Editing a nanobody against a RelE/ParE family toxin

The starting design is a nanobody (VHH) modelled against a type II toxin-antitoxin system RelE/ParE family toxin from Actinomycetes. Its structures are computed, and every verdict on binding comes from a prediction about the interface rather than a measurement.

Target sequence: MNLRLREHPRARDELRDAASWYEEEPRLGDEFLDAIDATLTHILEWPLSAPRIPGWDRSPLVRSMGVKLFPYRVMYFITDTEIVILAYSHQKRYPGYWQNRFGS

Starting nanobody: QVQLVESGGGLVQAGGSLRLSCAASGIDLILYKMAWYRQDPGKQRALVARIKPGGSTVYDDSVKGRFTISRDNAKNTVHLQMNSLKPEDTAVYYCNAILFKVTDGYWGQGTQVTVSS

Backbone model:
Amino acid sequence: MNLRLREHPRARDELRDAASWYEEEPRLGDEFLDAIDATLTHILEWPLSAPRIPGWDRSPLVRSMGVKLFPYRVMYFITDTEIVILAYSHQKRYPGYWQNRFGS
Amino acid sequence: QVQLVESGGGLVQAGGSLRLSCAASGIDLILYKMAWYRQDPGKQRALVARIKPGGSTVYDDSVKGRFTISRDNAKNTVHLQMNSLKPEDTAVYYCNAILFKVTDGYWGQGTQVTVSS
């Protein structure tokens, strides 16, 4: 099974906002993006290793993986052909705020 | 739609200078690593220089001290200042933008640099 990575447009917005935030002070934007890159690499290598979201029993199943050293998680689900990034979620966001992003 | 457009190539005498420019549209450079690659006939593209969104850089050993990569996020451009050019620097130079190593990158069409002895 060859899975491609696809990113929801609003997840891209979250990534941009977070990167901009970390670049201002101290200058941590590159470190943040490197940590995201490492997280996505792990997800692609081991897509089923991240825990499923507790209490979410709807289809599709959603998994999250923590971003090392930053208060973010990558939220994603898996189709037959893709790993879909739903959100780069700050830990303080309300659970499930991304639940309307399952469209293309 | 992402587009990278290189400019600034041409013919120059050895010892001279050129400044390559890459204008990006359809992406916000704040997220992207930007790079210049070169391609010699019959060879794979090889990294010349890369610059991260925050400004840190990596250079191929053959160009250290002679080439400088820079980015202007406000103008959505990347440049390669090429000084002390040698005939060995003759190649097609490509602008490249990559977000993450697991994602496909974007490429420009290339610009020819020719350094005469």
């Amino acid at each position: 099974m060859n899975l491609r990575l696809r990113e929801h447009p609003r997840a891209r917005d979250e990534l941009r906002d977070a990167a901009s935030w970390y670049e201002e002070e101290p200058r941590l934007g590159d470190e943040f993006l490197d940590a995201i890159d490492a997280t996505l690499t792990h997800i692609l290598e081991w897509p089923l290793s991240a825990p499923r979201i507790p209490g979410w029993d709807r289809s599709p199943l959603v998994r999250s993986m923590g971003v090392k050293l930053f208060p973010y998680r990558v939220m994603y689900f898996i189709t037959d052909t893709e790993i879909v990034i739903l959100a780069y979620s700050h830990q303080k966001r309300y659970p499930g705020y991304w639940q309307n992003r399952f469209g293309s | 739609q992402v587009q990278l457009v290189e400019s600034g190539g041409g013919l120059v005498q050895a010892g001279g200078s050129l400044r390559l420019s890459c204008a990006a549209s359809g992406i916000d450079l704040i997220l992207y690593k930007m790079a210049w690659y070169r391609q010699d006939p019959g060879k794979q593209r090889a990294l010349v220089a890369r610059i991260k969104p925050g400004g840190s850089t990596v250079y191929d050993d053959s160009v250290k001290g002679r080439f400088t990569i820079s980015r202007d996020n406000a103008k959505n451009t990347v440049h390669l200042q090429m000084n002390s050019l040698k005939p060995e620097d003759t190649a097609v130079y490509y602008c490249n933008a990559i977000l993450f190593k697991v994602t496909d990158g974007y490429w420009g069409q290339g610009t020819q640099v020719t350094v005469s002895s």

Residues are numbered sequentially along each chain, not by an antibody scheme, and all edits are to the nanobody. The design sits on a largely helical face of the toxin. In CDR1, Leu31 lies against target Leu15, Arg16 and Leu33, while Asp28 and Lys33 form salt bridges with target Arg16 and Asp37. CDR2 meets target Asp30, Leu33 and Asp34. In CDR3, Phe100, Lys101 and Val102 cover a stretch from target Ile36 to Leu44. This is the initial working design, and each variant is made from, and compared with, the working design of the moment.

1. The edits p.Gly54Ala, p.Ser56Thr and p.Val58Glu fall in CDR2, where Gly54 makes a backbone hydrogen bond to target Asp30, Ser56 grazes it and Val58 has no steady contact. How would you characterise the outcome? Predicted binding improves, and all three edits enter the working design. Ala54 keeps the bond and rests against Asp30, Thr56 and the Gly55 backbone now hydrogen-bond to it, and Glu58 stays clear. Nanobody Lys33 gains a salt bridge to target Asp34, while CDR1 loses its bonds to target Arg12 and Arg16. A fuller grip on Asp30 probably helps, though no edit is isolated.

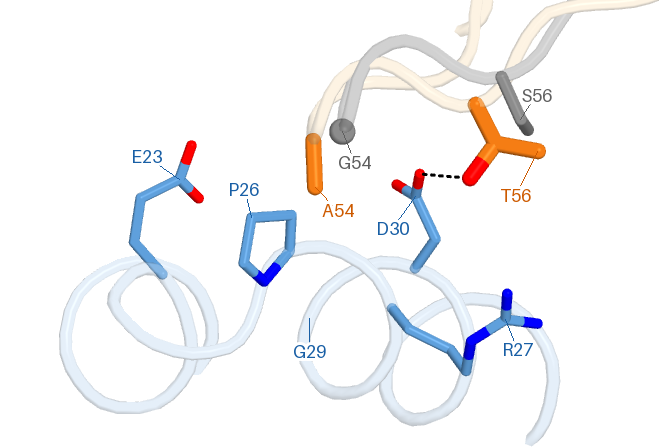
The edits p.Gly54Ala and p.Ser56Thr near target Arg27, Gly29 and Asp30, with old side chains gray, new ones orange and target residues blue. These views use one predicted model apiece and draw its polar contacts as dashes; the description keeps to bonds found in a majority of the models.

2. Does the variant with p.Asp28Glu, p.Pro53Gln and p.Thr56Pro represent a predicted improvement, given that Asp28 brushes target Arg16, Pro53 leans on target Leu33 and Thr56 hydrogen-bonds to target Asp30? No, it is a regression. Glu28 forms a salt bridge with Arg16, and Gln53 keeps Leu33 while adding a backbone bond to Asp30. However, positions 55 and 56 lose their bonds to Asp30. Proline has neither a hydroxyl nor a backbone NH to donate, which may account for part of the loss.

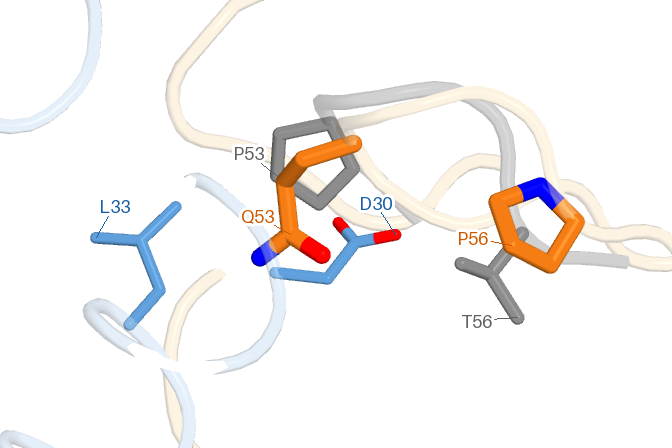
The edits p.Pro53Gln and p.Thr56Pro beside target Asp30 and Leu33.

3. Is p.Ala54Asn, which replaces an alanine nestled against target Asp30 and backbone-bonded to it, expected to improve binding or be a liability? It is a severe liability. The prediction yields no trustworthy placement, so there are no new contacts to read. A larger polar side chain may disturb this close-fitting turn.

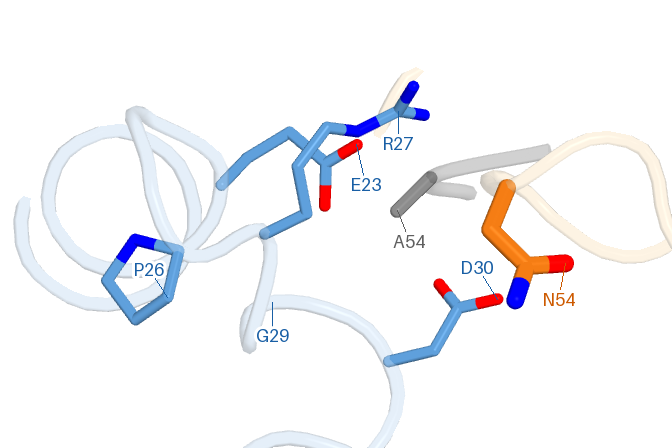
The edit p.Ala54Asn with target Glu23, Gly29 and Asp30.

4. The next variant combines p.Leu31Met, p.Lys33Ile and p.Leu99Phe. Leu31 contacts target Leu15, Arg16 and Leu33, Lys33 pairs with target Asp34 and Asp37, and Leu99, in CDR3, skims target Glu7 and Arg12. Is predicted binding lost? Yes, it declines sharply, and no reliable complex emerges. Isoleucine cannot form the lysine's salt bridges, but either of the other edits could also be responsible.

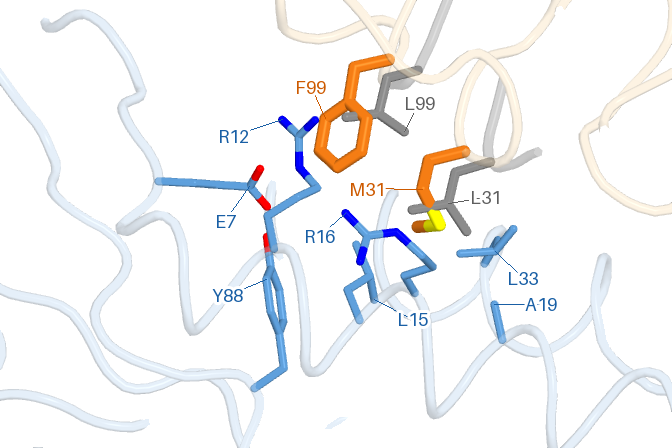
The edits p.Leu31Met and p.Leu99Phe among target Glu7, Arg12, Leu15 and Leu33.

5. Would you say that p.Leu31Met, p.Leu99Phe and p.Thr103Ser are predicted to improve on the working design, where Leu31 lies on the patch around target Leu15, Leu99 skims target Glu7 and Arg12, and Thr103 brushes target Leu5? No, they are a large step backward. Met31 trades target Arg16 for Ala19, Phe99 presses against Glu7, Arg12 and Leu15, and Ser103 makes no lasting contact. Nanobody Asp28 regains its salt bridge, while Lys101 fits less closely against target Asp37. Lys33 is intact this time, so crowding near Leu15 is a possible explanation.

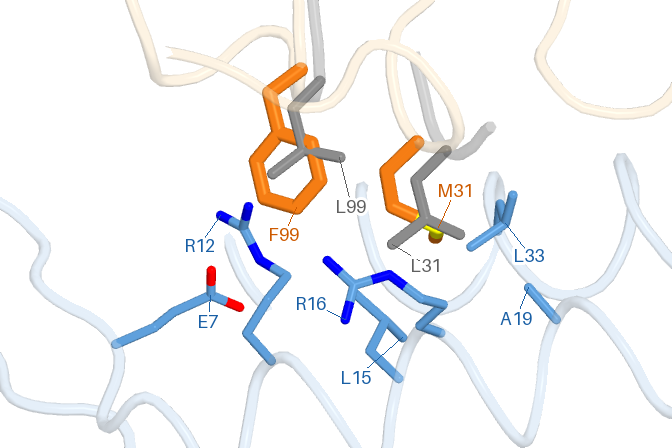
The edits p.Leu31Met and p.Leu99Phe near target Arg12, Leu15 and Ala19.

6. How would you characterise p.Asp28Lys, p.Lys33Ile and p.Ala54Pro, which replace a light contact with target Arg16, salt bridges to target Asp34 and Asp37, and a backbone bond to target Asp30? Predicted binding is badly impaired, with no dependable pose. Each edit is suspect: Lys28 brings positive charge toward an arginine, Ile33 removes a partner for the aspartates, and Pro54 lacks a backbone NH.

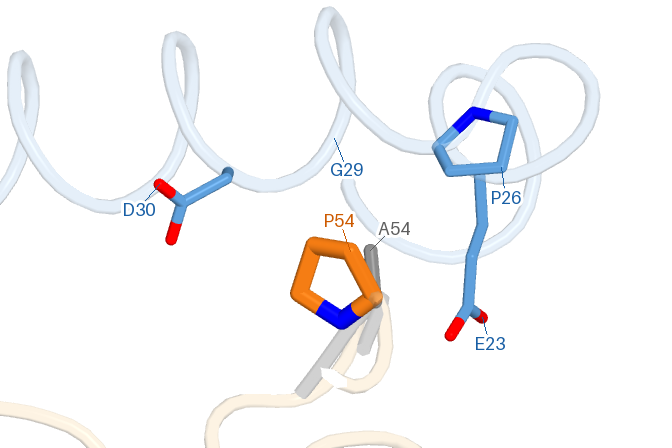
The edit p.Ala54Pro near target Pro26, Gly29 and Asp30.

7. Does p.Pro53His, which replaces the CDR2 proline resting on target Leu33, represent an improvement in predicted binding? No, a regression. His53 touches both Leu33 and target Asp30 and makes a backbone bond to the latter, and nanobody Asp28 regains its salt bridge. Yet Gly55 loses its bond to Asp30, as it does in the Gln53 variant. A bulky residue here may push the turn out of position.

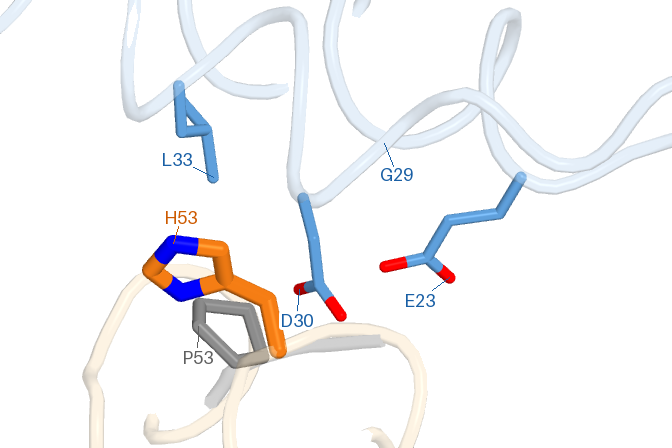
The edit p.Pro53His beside target Gly29, Asp30 and Leu33.

8. Are p.Leu31Met, p.Tyr32Glu and p.Leu99Phe expected to improve binding or be a liability, when Leu31 sits against target Leu15, Arg16 and Leu33, and both Tyr32 and Leu99 graze target Arg12? They are a serious liability, leaving the nanobody without a credible placement. Glutamate might seem a natural partner for Arg12, but any benefit is hidden. The pairing of Met31 and Phe99, common to variants 4 and 5, is the likelier cause.

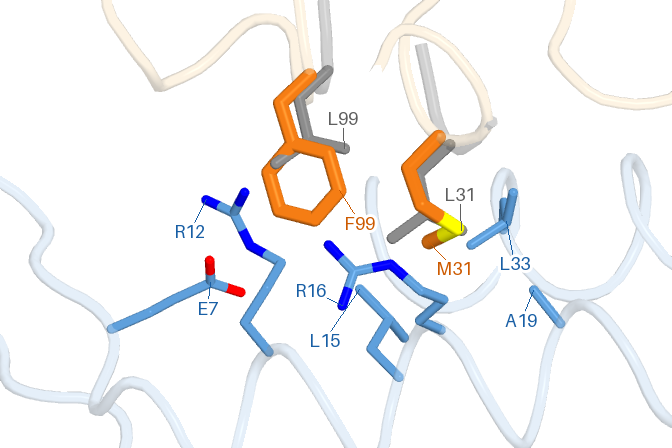
The edits p.Leu31Met and p.Leu99Phe with target Glu7, Arg12, Leu15 and Arg16.

9. Is predicted binding lost with p.Ala54Arg, at the alanine that touches target Asp30 and bonds to it through the backbone? Yes, it declines. Arg54 keeps the bond and stretches across target Glu23, Gly29 and Asp30 without forming a salt bridge, while nanobody Lys101 loosens against target Asp37. The site seems to favor a small residue, although size alone cannot explain why asparagine fares worse than arginine.

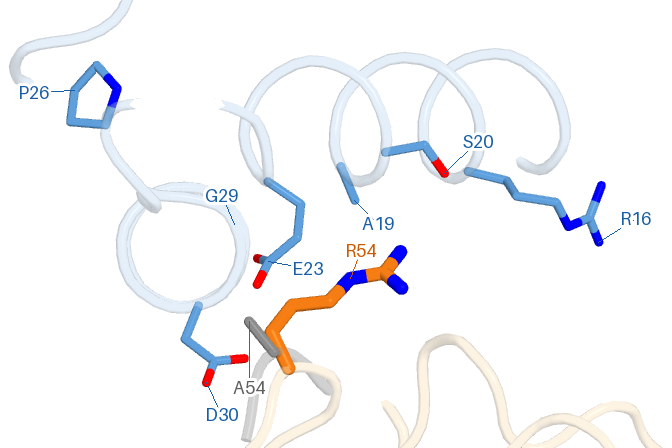
The edit p.Ala54Arg near target Glu23, Gly29 and Asp30.

10. Would you expect p.Asp28Thr, p.Leu31Ile and p.Thr56Asn to improve on the working design, in which Asp28 brushes target Arg16, Leu31 covers target Leu15 and Leu33, and Thr56 bonds to target Asp30? No, the prediction is a long step backward, with no convincing pose. Isoleucine branches closer to the backbone than leucine and may fit the patch poorly, but its effect cannot be separated from the others.

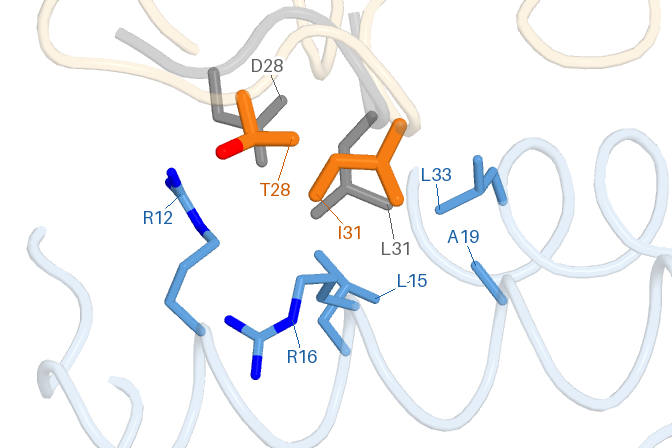
The edits p.Leu31Ile and p.Asp28Thr near target Arg12, Leu15, Arg16 and Leu33.

11. How would you characterise p.Tyr32Arg, at a CDR1 tyrosine that only just reaches target Arg12? Predicted binding is impaired. Arg32 puts its positive charge close to that of Arg12, so repulsion is the likely reason. Even a marginal contact can limit which charges a position accepts.

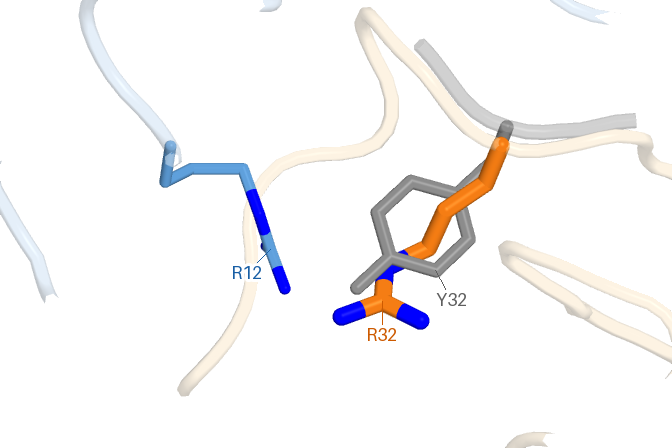
The edit p.Tyr32Arg beside target Arg12.

12. Does p.Leu29Phe, at a CDR1 residue with no steady target contact, represent a predicted improvement? Yes, and Phe29 joins the working design. It makes no lasting contact either, but neighboring Asp28 recovers its salt bridge to target Arg16. The ring may help shape the loop from within. That bridge also appears in poorer variants, however, so the contacts do not fully explain the gain.

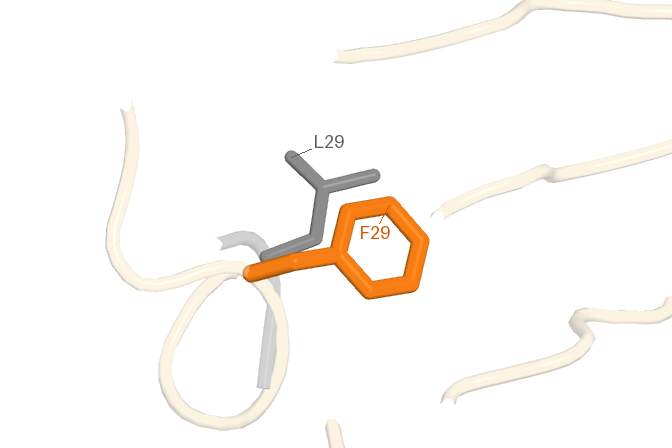
The edit p.Leu29Phe, with no target residue close enough to be drawn.

13. With Phe29 in place and Pro53 still against target Leu33, is p.Pro53His expected to improve binding or be a liability? It is again a liability. His53 contacts target Gly29 and Leu33 and makes a backbone bond to target Asp30, while nanobody Gly55 loses its own. The repeat supports the idea that bulk here displaces the turn.

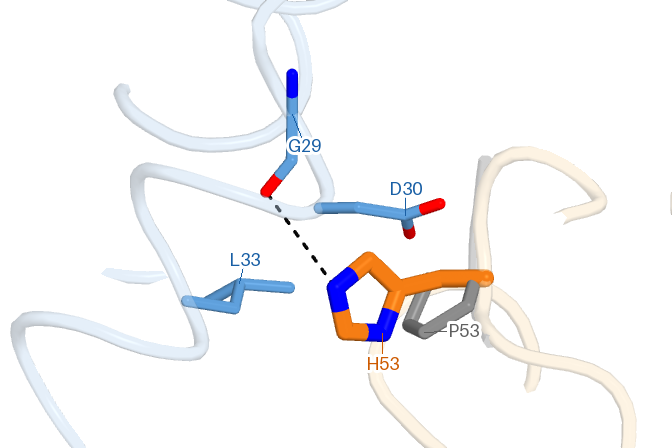
The edit p.Pro53His with target Gly29, Asp30 and Leu33.

14. Now p.Leu31Met, p.Ala54Val and p.Lys101Arg come together. Leu31 touches target Leu15, Arg16 and Leu33, Ala54 makes backbone bonds to target Arg27 and Asp30, and Lys101 lies against target Asp37, bonding through its backbone. Is predicted binding lost? Yes, it declines. Met31 adds target Ala19, Val54 reaches target Glu23 and Gly29, and Arg101 gains a salt bridge to Asp37. Against these and other gains, the bonds from position 54 to Arg27 and from Gly55 to Asp30 disappear, and nanobody Ile30 leaves Arg16. The added contacts may not repay a disturbed CDR2 turn, though no single edit can be blamed.

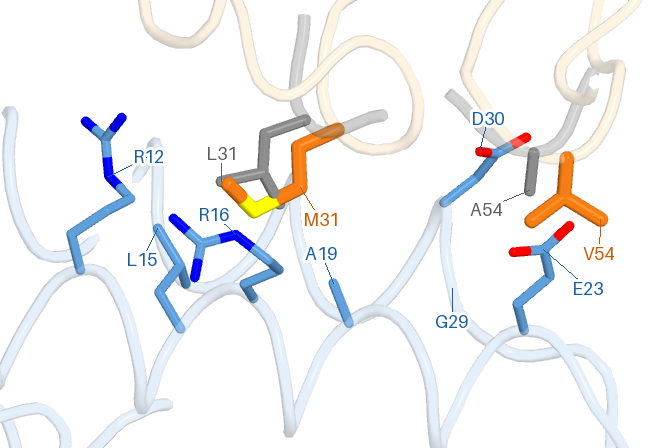
The edits p.Leu31Met and p.Ala54Val near target Leu15, Ala19, Glu23 and Asp30.

15. Would you say that p.Leu31Glu, replacing the leucine set among target Leu15, Arg16 and Leu33, is predicted to improve on the working design? No, it is a major step backward, and the complex cannot be modelled with confidence. Despite the nearby arginine, this spot seems to need a hydrophobic group, since burying a carboxylate against leucines is costly.

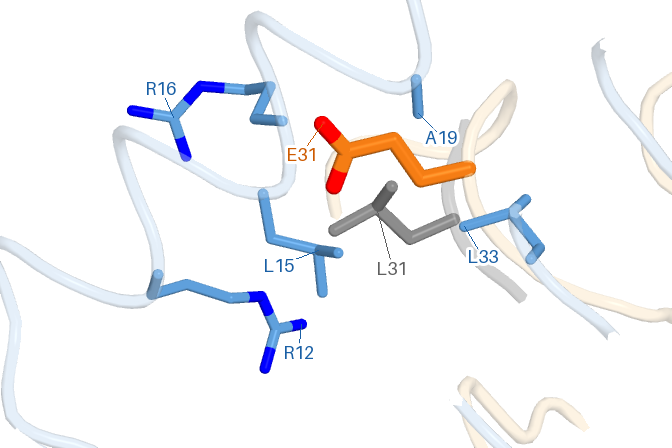
The edit p.Leu31Glu among target Leu15, Arg16 and Leu33.

16. The edits p.Asp28Tyr, p.Gly55Arg and p.Phe100Met span the CDRs. Asp28 pairs with target Arg16, Gly55 bonds to target Asp30, and Phe100 sits among target Leu15, Ile36, Asp37 and Leu40. How would you characterise the outcome? Predicted binding is severely impaired, and no reliable placement is found. The lost charge, the new bulk in the turn and the missing aromatic ring could each contribute.

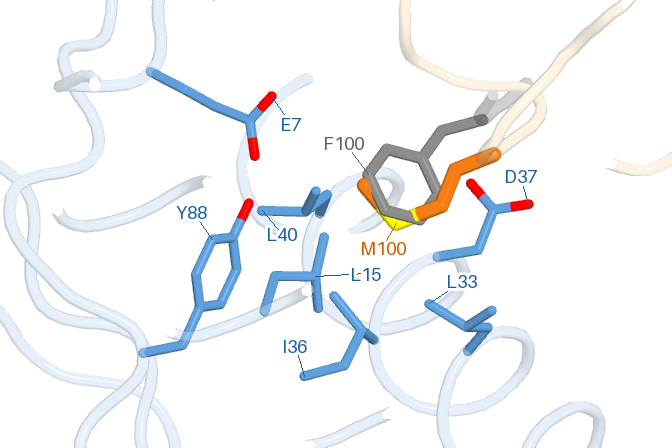
The edit p.Phe100Met among target Leu15, Ile36, Asp37 and Leu40.

17. Do p.Asp28Glu, p.Leu99Phe and p.Thr103His represent a predicted improvement, where Asp28 pairs with target Arg16, Leu99 skims target Glu7 and Arg12, and Thr103 brushes target Leu5? No, a large regression. Glu28 keeps the salt bridge but approaches the like charge of target Asp13, and His103 finds no steady partner. Phe99 meets target Leu15, while nanobody Leu31 loses target Leu33. Phe99 fares badly here without Met31, which adds to the suspicion of crowding without isolating it.

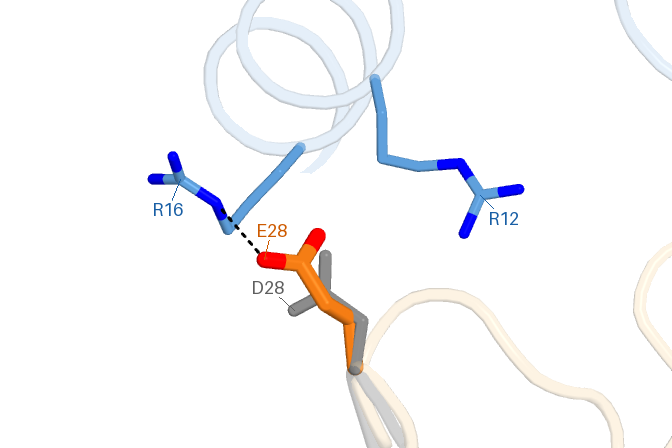
The edit p.Asp28Glu near target Arg12 and Arg16.

18. Is p.Ala54Gly, which reverts the alanine touching target Asp30 and backbone-bonded to it and target Arg27, expected to improve binding or be a liability? Neither; it is about neutral, and Ala54 stays. Gly54 keeps both bonds without the side-chain contact, and nanobody Asp28 gains a salt bridge to target Arg12. The backbone seems to do the work here, hinting that variant 1 owes more to its other edits.

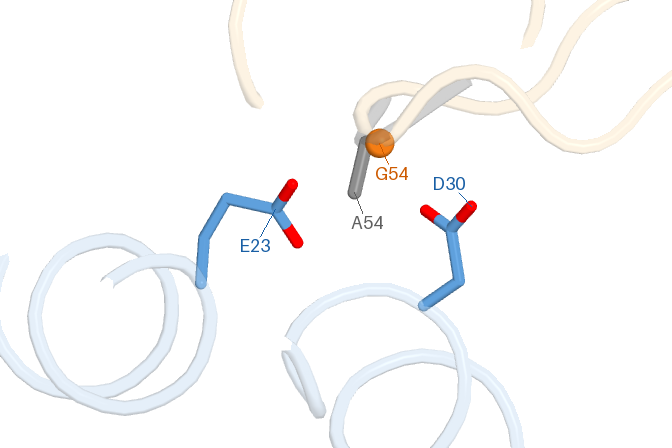
The edit p.Ala54Gly near target Glu23 and Asp30.

19. Is predicted binding lost with p.Pro53Ala, p.Asp104Pro and p.Gly105Glu, given that Pro53 rests on target Leu33 and the CDR3 residues Asp104 and Gly105 have no steady contact? No, it is gained, and all three edits enter the working design. Ala53 gives up Leu33 but makes a backbone bond to target Asp30, and Gly55 keeps its own. Nanobody Ala54 gains target Gly29, and Phe100 reaches Leu33. Alanine may supply a backbone NH without the bulk of histidine or glutamine. Pro104 and Glu105 stay off the target but could shape CDR3, so the credit remains unassigned.

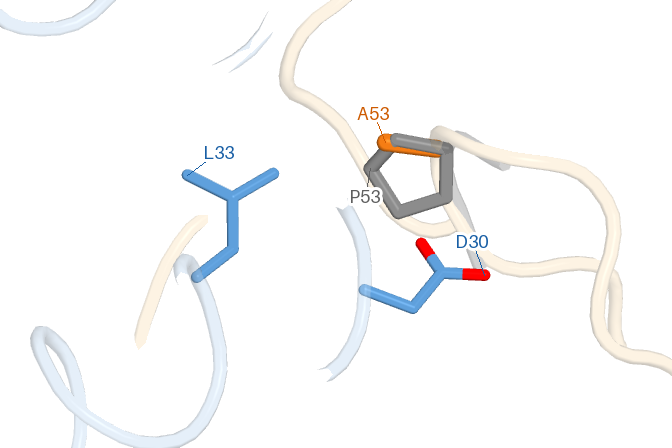
The edit p.Pro53Ala beside target Asp30 and Leu33.

Variant 19 is the best design overall, carrying p.Leu29Phe, p.Pro53Ala, p.Gly54Ala, p.Ser56Thr, p.Val58Glu, p.Asp104Pro and p.Gly105Glu. Its predicted binding is far better than that of the start, though confidence in the modelled interface is only moderate.

Final nanobody: QVQLVESGGGLVQAGGSLRLSCAASGIDFILYKMAWYRQDPGKQRALVARIKAAGTTEYDDSVKGRFTISRDNAKNTVHLQMNSLKPEDTAVYYCNAILFKVTPEYWGQGTQVTVSS

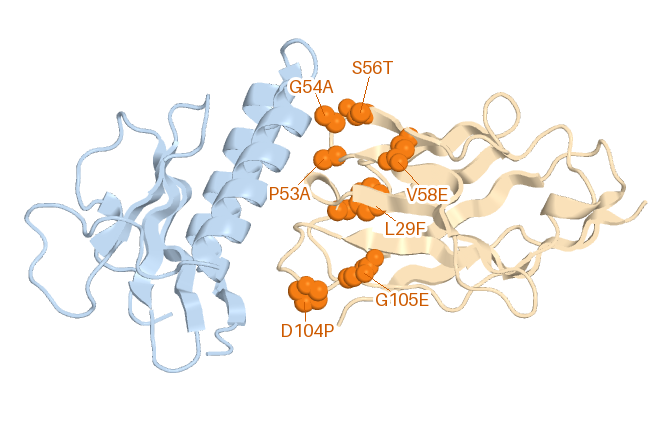
The whole final complex, with the target pale blue, the nanobody pale orange and side chains that differ from the start as orange spheres.

The predictions favor a binder that covers the hydrophobic strip of target Leu15, Leu33, Ile36, Leu40 and Leu44, here with nanobody Leu31, Phe100 and Val102. They also favor a compact CDR2 turn around target Asp30, with small residues at 53 to 55 offering backbone hydrogen bonds and threonine at 56. Complementary charges border these sites: nanobody Asp28 faces target Arg16, and nanobody Lys52 and Lys33 face target Asp34 and Asp37, with the Lys101 backbone also holding Asp37. Away from the interface, phenylalanine at nanobody position 29 is favored, perhaps for loop shape.

In the nanobody, the predictions argue against glutamate at 31, arginine at 32, bulky residues at 53 and anything larger than alanine at 54. Methionine at 31, isoleucine at 33 and phenylalanine at 99 also accompany losses, though only in combination with other edits. Extra contacts tend not to pay when they cost the turn its hydrogen bonds to target Asp30.